# Designing a nanobody against ribosomal protein eL31

The target is large ribosomal subunit protein eL31 from Thermoplasma: MADETVAQEVIINVPLRDAKASSRKRRADTAVSILRNFVSKKMKIDKGKIWIDPKVSEKIWERGREHIPSKMSVKVIKLEEGTTEIIMP

The starting nanobody, numbered sequentially along its chain: QVQLVEYGGGSVQAGGYLRLSCVASGSTDSIFFMGWYRQAPGKERELVASILSNGSTDYADSVKGRFTISRDNAKNTVYLQMNSLKPEDTAVYYCAARLAGRVGILYWGQGTQVTVSS

A model of the two together, with the target as the first chain:
């Protein structure tokens, strides 16, 4: 048995520039953290309820962990139970 | 695909306890949400307790302090310990799971009846 339970869906642009304040080794990890925090604040979602698709992480680090984009677009899908998925648009 | 099977429902006197279990099979390594819902006759289904892949739990106000959700990752099993049961807890209890990346799809078990007599 399976039901569709999407409550809302939106595409947002996330600034990642602040990740450059981290050491080059940690920039990609910091960028993922910034993404989670930004979505959490913008959508009023508990950070612990956010799942980030590996394809999003791969996009952030596709040029190496020290060369991250200054911003990126993601699709944010909030589900009925309050959990949220972040995927590529 | 995920299949969910509930166990542990039954009849109990008010003030009693029951433990429900939900065994997941199939593509279980992508489950990121599991929860217990209940539906009493004439009422809407409500989320009772949930547990995420990161271990975070959440509860409906009506069961906080009485119910505890837990997970055994090795067995792909989620438990609901129900203490201090009340007649208003009488319902069919459903296990539900969401797979990461299967947006908008919530998988359900067949349900197990819990009856609490005064």
């Amino acid at each position: 048995m399976a039901d569709e339970t999407v409550a809302q869906e939106v595409i947002i642009n996330v600034p990642l520039r602040d990740a450059k304040a981290s050491s080059r080794k940690r920039r990609a990890d910091t960028a993922v953290s910034i993404l989670r925090n930004f979505v959490s604040k913008k959508m009023k979602i508990d950070k612990g309820k956010i799942w980030i698709d590996p394809k999003v992480s791969e996009k952030i680090w596709e040029r190496g962990r020290e060369h991250i984009p200054s911003k990126m677009s993601v699709k944010v899908i909030k589900l009925e139970e309050g959990t949220t998925e972040i995927i590529m648009p | 695909q995920v299949q969910l099977v509930e166990y542990g429902g039954g009849s109990v006197q008010a003030g009693g306890y029951l433990r429900l279990s939900c065994v997941a099979s199939g593509s279980t390594d992508s489950i990121f949400f599991m929860g217990w819902y209940r539906q009493a006759p004439g009422k809407e289904r409500e989320l009772v307790a949930s547990i995420l892949s990161n271990g975070s739990t959440d509860y409906a106000d009506s069961v906080k302090g009485r119910f505890t959700i837990s997970r055994d990752n090795a067995k792909n099993t989620v438990y609901l310990q129900m203490n201090s049961l009340k007649p208003e807890d009488t319902a069919v209890y459903y296990c539900a799971a969401r797979l990461a990346g299967r947006v908008g799809i919530l998988y359900w078990g067949q349900g197990t009846q819990v009856t609490v007599s005064s």

The structures and binding effects described here, however believable, are computed predictions and have not been measured.

## Round 1

Do G101Y and Y107V, both in CDR3, together hurt or help binding?

They hurt predicted binding, so the starting design remains the template, the best design so far on which each round builds. In it, the backbone of Gly101 hydrogen-bonds to target Glu85, and Tyr107 rests against target Ala2. The variant cannot be placed reliably on the target, so its contacts are unknown, and neither substitution can be blamed alone.

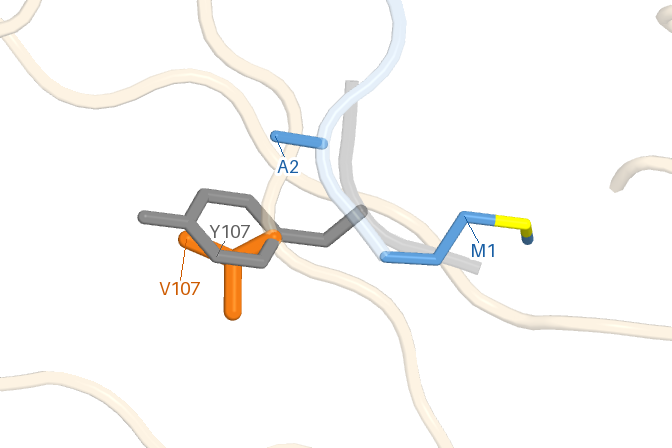
Y107V near target Met1 and Ala2, with the old side chain in gray, the new one in orange and target residues in blue. These views use one predicted model apiece and draw its polar contacts as dashes; only those that persist from model to model count as bonds in the text.

## Round 2

What is the call on F33I in CDR1: keep, cut or indifferent?

Cut; predicted binding worsens. The template's Phe33 lies against target Glu81, while the isoleucine variant has no dependable bound structure. A flat ring may cover the carbon chain of that glutamate in a way a branched side chain cannot.

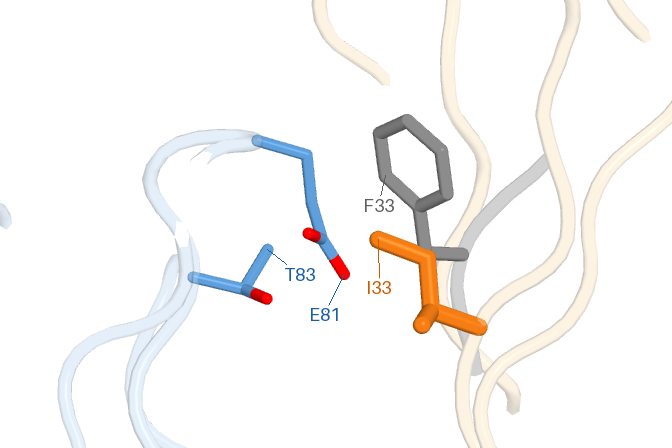
F33I beside target Glu81 and Thr83.

## Round 3

What is the verdict on Y107W in CDR3?

Neutral. Modelled binding is about the same, and the template keeps Tyr107. Tryptophan leans on target Ala2 just as tyrosine does. Alanine's side chain is only a methyl group, so a larger ring probably finds little more to cover.

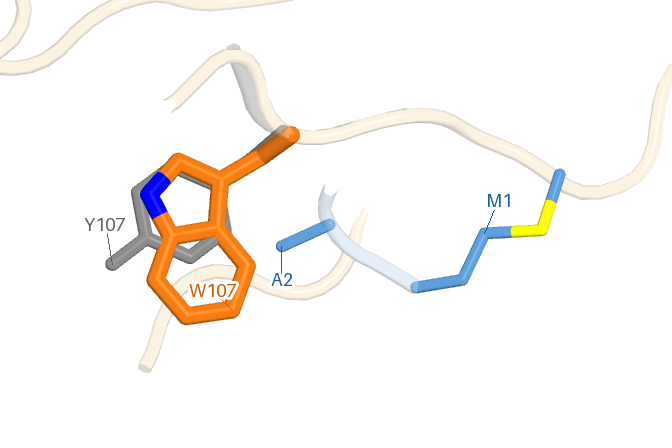
Y107W beside target Met1 and Ala2.

## Round 4

Does the F33S variant retain less affinity for the target than the template?

Yes, it is predicted to retain less, and Phe33 stays. Serine replaces the CDR1 ring that meets target Glu81 with a small polar group, and no trustworthy binding arrangement emerges. Since hydrophobic isoleucine also falls short, the ring's size and shape seem to matter.

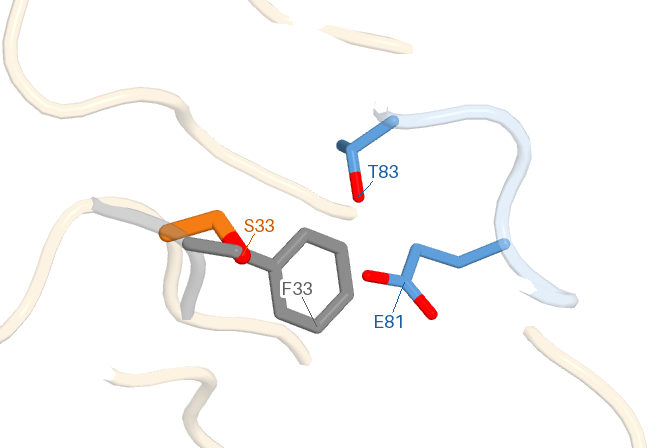
F33S laid onto the template's pose, with target Glu81 and Thr83.

## Round 5

Is binding preserved, improved or reduced following A100G in CDR3?

Improved, by prediction, and Gly100 enters the template. Ala100 sits against target Trp51, whereas glycine only grazes Trp51 and Glu85. The binder's Phe32 also loses its contact with target Glu85, so the contacts do not explain the gain. Removing the methyl group may ease a tight fit or let the loop bend more comfortably.

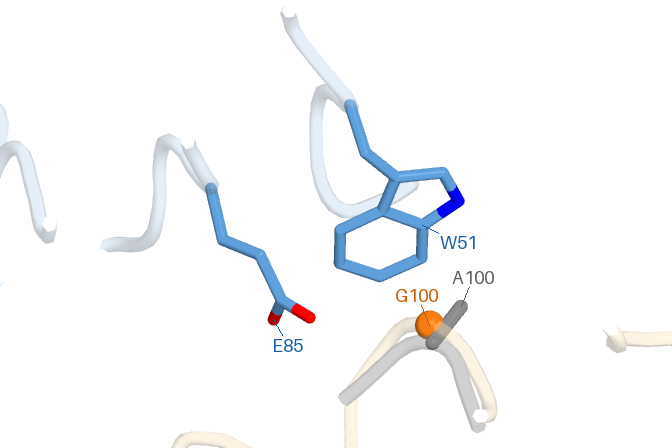
A100G beside target Trp51 and Glu85.

## Round 6

Does F32S in CDR1 hurt or help binding?

It hurts predicted binding badly and is dropped. The template's Phe32 nestles against target Lys49, Trp51 and Thr83, while the serine variant has no reliable placement. Phenylalanine can shield the tryptophan ring and the nonpolar parts of lysine and threonine from water. Serine is probably too short and polar to do so.

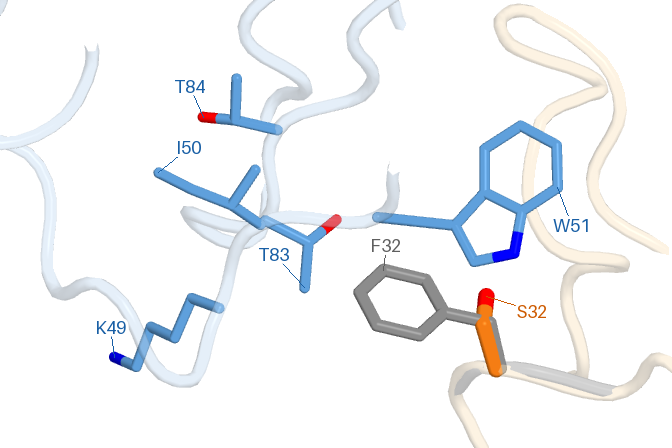
F32S laid onto the template's pose, with target Lys49, Ile50, Trp51, Thr83 and Thr84.

## Round 7

Is V103I in CDR3 one to keep, one to cut or a matter of indifference?

Indifferent; computed binding is essentially flat, and Val103 remains. Both side chains touch target Ile77 and Ile87. Each is branched and hydrophobic, a natural match for those isoleucines, and the extra carbon reaches no new partner.

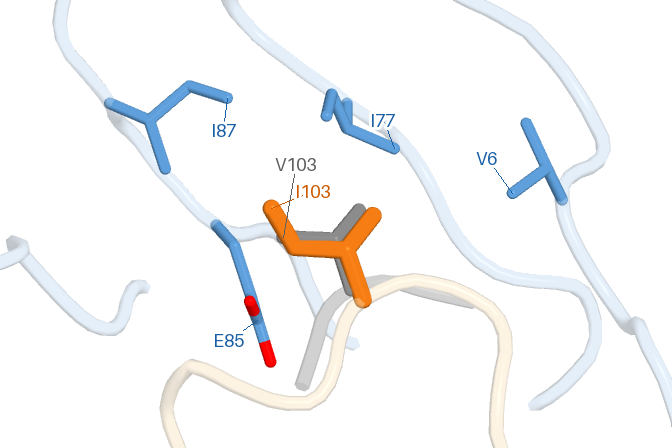
V103I among target Val6, Ile77, Glu85 and Ile87.

## Round 8

What is the verdict on L106H in CDR3?

Favourable: predicted binding improves greatly, and His106 joins the template. Leu106 makes a backbone-to-backbone hydrogen bond with target Asp3 and rests on Thr5. Histidine instead lies against target Glu4 and hydrogen-bonds to Glu81. Its ring can donate a hydrogen bond to a carboxylate, which leucine's side chain cannot.

The surrounding interface shifts too. The binder's Arg98 trades its hydrogen bond to target Thr5 for one to Thr83 and adds a salt bridge to Glu85, while binder Leu52 meets target Thr83. Binder Gly104 loses its backbone hydrogen bond to target Thr5, and binder Tyr107 leaves target Ala2. The gain plausibly comes from exchanging some hold on the target's N-terminal segment for a better grip around Glu81, Thr83 and Glu85.

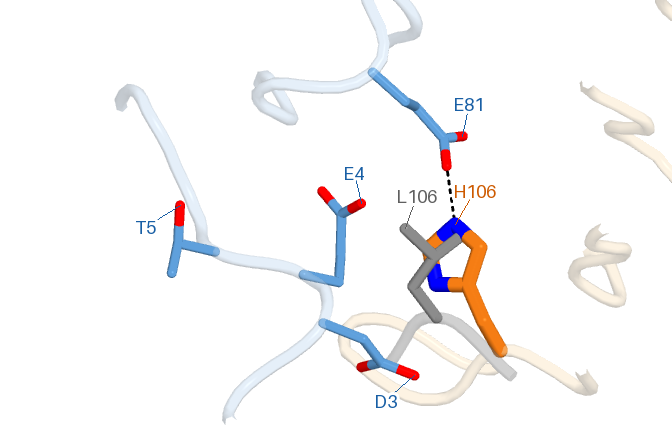
L106H with target Asp3, Glu4, Thr5 and Glu81.

## Round 9

Does the G101L variant hold less affinity than the template?

Yes, far less is predicted, so Gly101 stays. This CDR3 glycine hydrogen-bonds through its backbone to target Glu85, and with leucine no convincing complex emerges. The position may lack room for a side chain or need a backbone shape that favors glycine. G101Y could therefore have contributed to the loss in round 1, though that remains unproven.

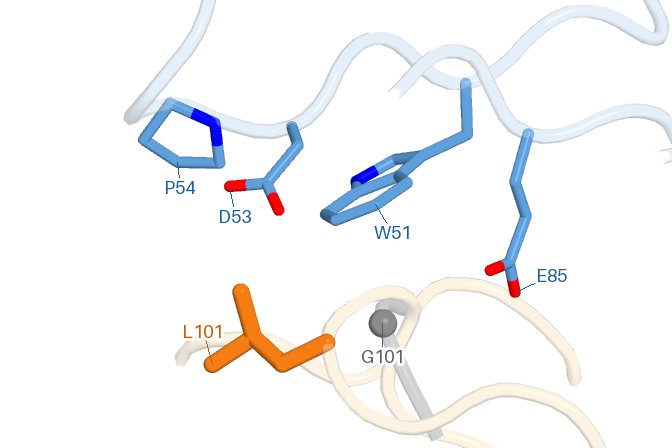
G101L near target Trp51, Asp53, Pro54 and Glu85.

## Round 10

Is binding preserved, improved or reduced following F33W in CDR1?

Sharply reduced in the prediction, and the template is unchanged. Its Phe33 still contacts target Glu81, but the tryptophan variant cannot be positioned with confidence. Being aromatic is apparently not enough. Taken with isoleucine and serine, this suggests a site fitted closely to a single phenyl ring.

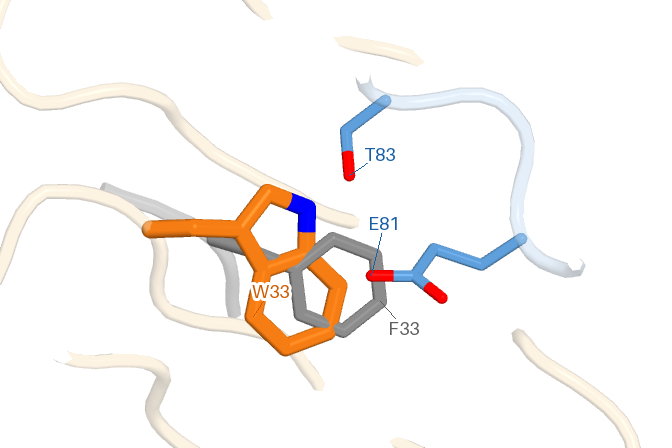
F33W beside target Glu81 and Thr83.

## Round 11

Do S56V in CDR2 and G104H in CDR3 together hurt or help binding?

They help predicted binding, and both pass into the template. Ser56 only brushes target Gly48, whereas valine settles against it. Gly104 skims target Asp3 and Glu4, and histidine makes similarly faint contact with Asp3, Thr5 and Val6.

Elsewhere, binder Asp58 gains packing against target Lys49 and binder Val103 against target Val6, while binder His106 loses its packing with target Glu4. Snugger nonpolar contact may account for the improvement, but the credit cannot be assigned to either substitution alone.

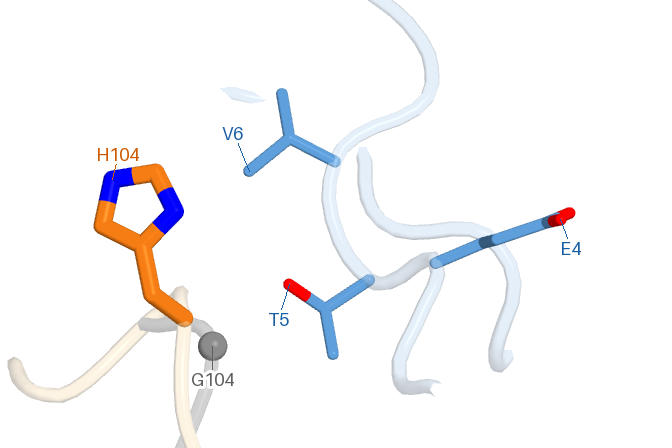
G104H beside target Glu4, Thr5 and Val6.

## Round 12

What is the call on F33R in CDR1 with H104T in CDR3: keep, cut or indifferent?

Cut; modelled binding becomes far worse. In the template, Phe33 presses on target Glu81, and His104 lightly touches target Asp3, Thr5 and Val6. Arginine could in principle pair with the glutamate, but the variant yields no dependable structure to support that. Earlier losses at position 33 make F33R the likelier cause, although H104T cannot be cleared.

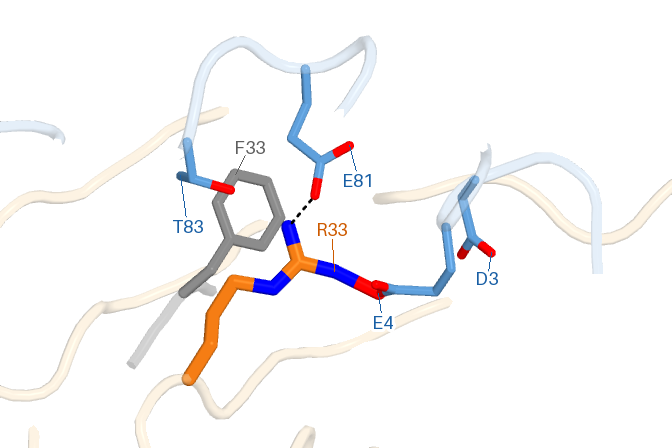
F33R with target Asp3, Glu4, Glu81 and Thr83.

## Round 13

What is the verdict on R98K with L99W, both in CDR3?

Unfavourable, with much weaker binding expected, and neither is kept. The template's Arg98 forms salt bridges with target Glu81 and Glu85, hydrogen-bonds to Thr83, and lies along Leu79 and Glu81. Its neighbour Leu99 scarcely reaches target Glu85. The variant has no credible placement, which could reflect disruption of the arginine's network, the bulk of tryptophan, or both.

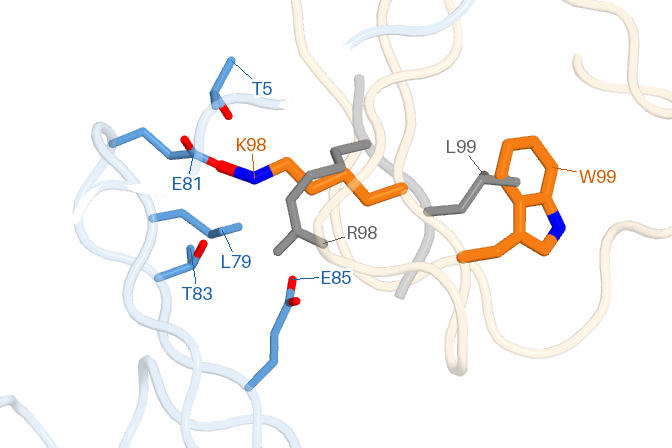
R98K and L99W with target Thr5, Leu79, Glu81, Thr83 and Glu85.

## Round 14

Does the G100I variant retain less affinity than the template?

Yes, its predicted affinity is far lower, and Gly100 stays. The CDR3 glycine makes only glancing contact with target Trp51 and Glu85, and the isoleucine variant gives no reliable complex. Glycine now outperforms both alanine and isoleucine, which suggests limited space or a need for backbone freedom. Light contact does not necessarily mark a cavity to fill.

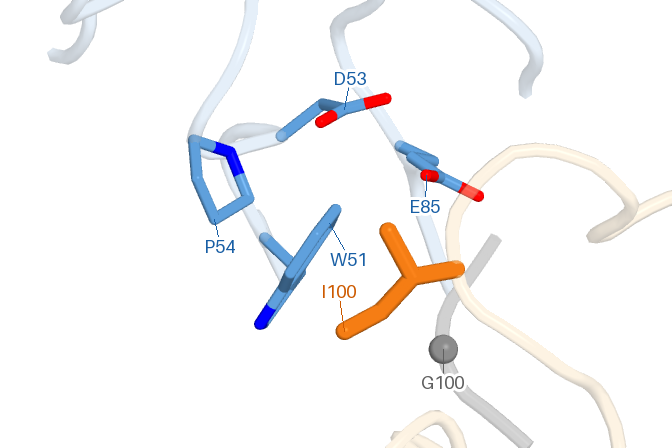
G100I near target Trp51, Asp53, Pro54 and Glu85.

## Round 15

Is binding preserved, improved or reduced following R98K alone?

Greatly reduced, by prediction, so the template keeps Arg98. The lysine variant cannot be placed securely even though it preserves the positive charge. Arginine's broad guanidinium group donates hydrogen bonds in several directions, which probably lets it link target Glu81, Thr83 and Glu85 as lysine's single amine cannot. R98K is thus enough to produce a large loss like that of round 13, while the effect of L99W remains unknown.

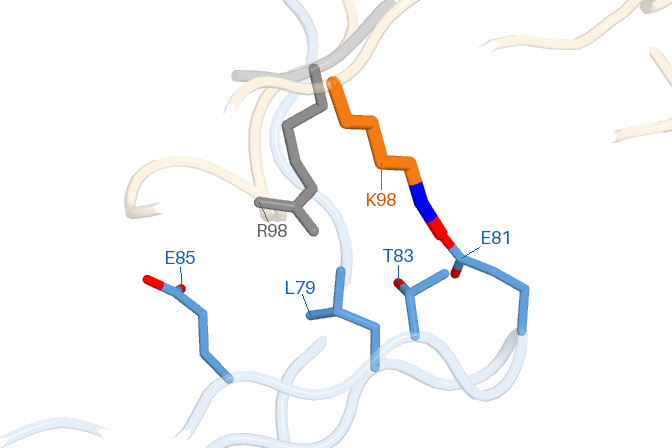
R98K among target Leu79, Glu81, Thr83 and Glu85.

## Round 16

Does H106L in CDR3 hurt or help binding?

It hurts computed binding severely, and His106 stays. In the current template, histidine rests on target Thr5 and hydrogen-bonds to Glu81. Leucine keeps the Thr5 contact and restores the backbone hydrogen bond with target Asp3, but gives up the bond to Glu81.

Binder His104 gains backbone hydrogen bonding with target Thr5 and contact with Val6. Meanwhile, the binder's framework Leu47 parts from target Glu81, and binder Val103 from target Val6 and Ile77. As in round 8, backbone pairing with the N-terminal segment appears to be worth less than engaging Glu81 and the nearby strands.

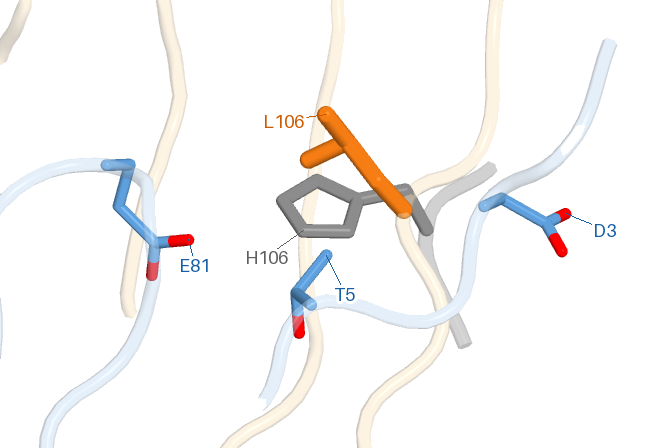
H106L with target Asp3, Thr5 and Glu81.

## Round 17

What is the call on V56W in CDR2: keep, cut or indifferent?

Indifferent; predicted binding hardly moves, and Val56 remains. Valine touches target Gly48, while tryptophan spreads over Asp46, Gly48 and Lys49. Binder Asp58, however, loses its packing against target Lys49, which may offset the wider coverage.

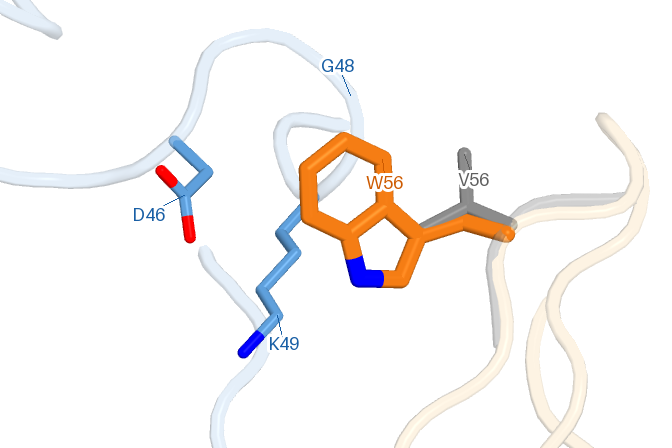
V56W beside target Asp46, Gly48 and Lys49.

## The resulting design

The best design overall is the template from round 11, which carries S56V, A100G, G104H and L106H. It is predicted to bind far better than the starting nanobody, and its interface is modelled with confidence.

Its sequence is: QVQLVEYGGGSVQAGGYLRLSCVASGSTDSIFFMGWYRQAPGKERELVASILSNGVTDYADSVKGRFTISRDNAKNTVYLQMNSLKPEDTAVYYCAARLGGRVHIHYWGQGTQVTVSS

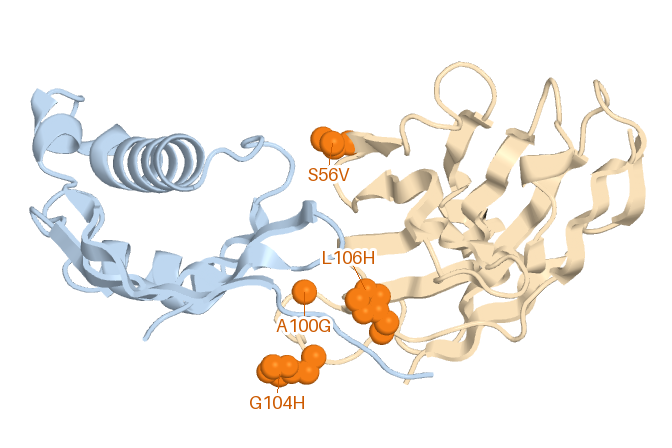
The whole final complex, with the target in pale blue, the binder in pale orange and the side chains that differ from the start as orange spheres.

## What this target wants from a binder

The predictions favor a binder that engages target Glu81, Thr83 and Glu85 with well-placed hydrogen-bond donors. Arginine at binder position 98 reaches all three, and histidine at 106 adds a bond to Glu81. They also favor phenylalanine at binder positions 32 and 33, the first against target Trp51 and Thr83 and the second against Glu81.

Within CDR3, glycine is preferred at 100 and at 101, whose backbone bonds to target Glu85. Binder position 103 accepts either valine or isoleucine against the hydrophobic surface around target Ile77. In CDR2, Asn54 hydrogen-bonds to the backbone of target Gly48, and binder Asp58 forms a salt bridge with target Lys49, though neither is tested by substitution. The binder's Val56 and His104 are favored as a pair.

The predictions argue against lysine at binder position 98, bulky side chains at 100 or 101, serine at 32, any of the tested replacements at 33, and a return to leucine at 106. Tryptophan at 56 or 107 is tolerated but brings no predicted gain.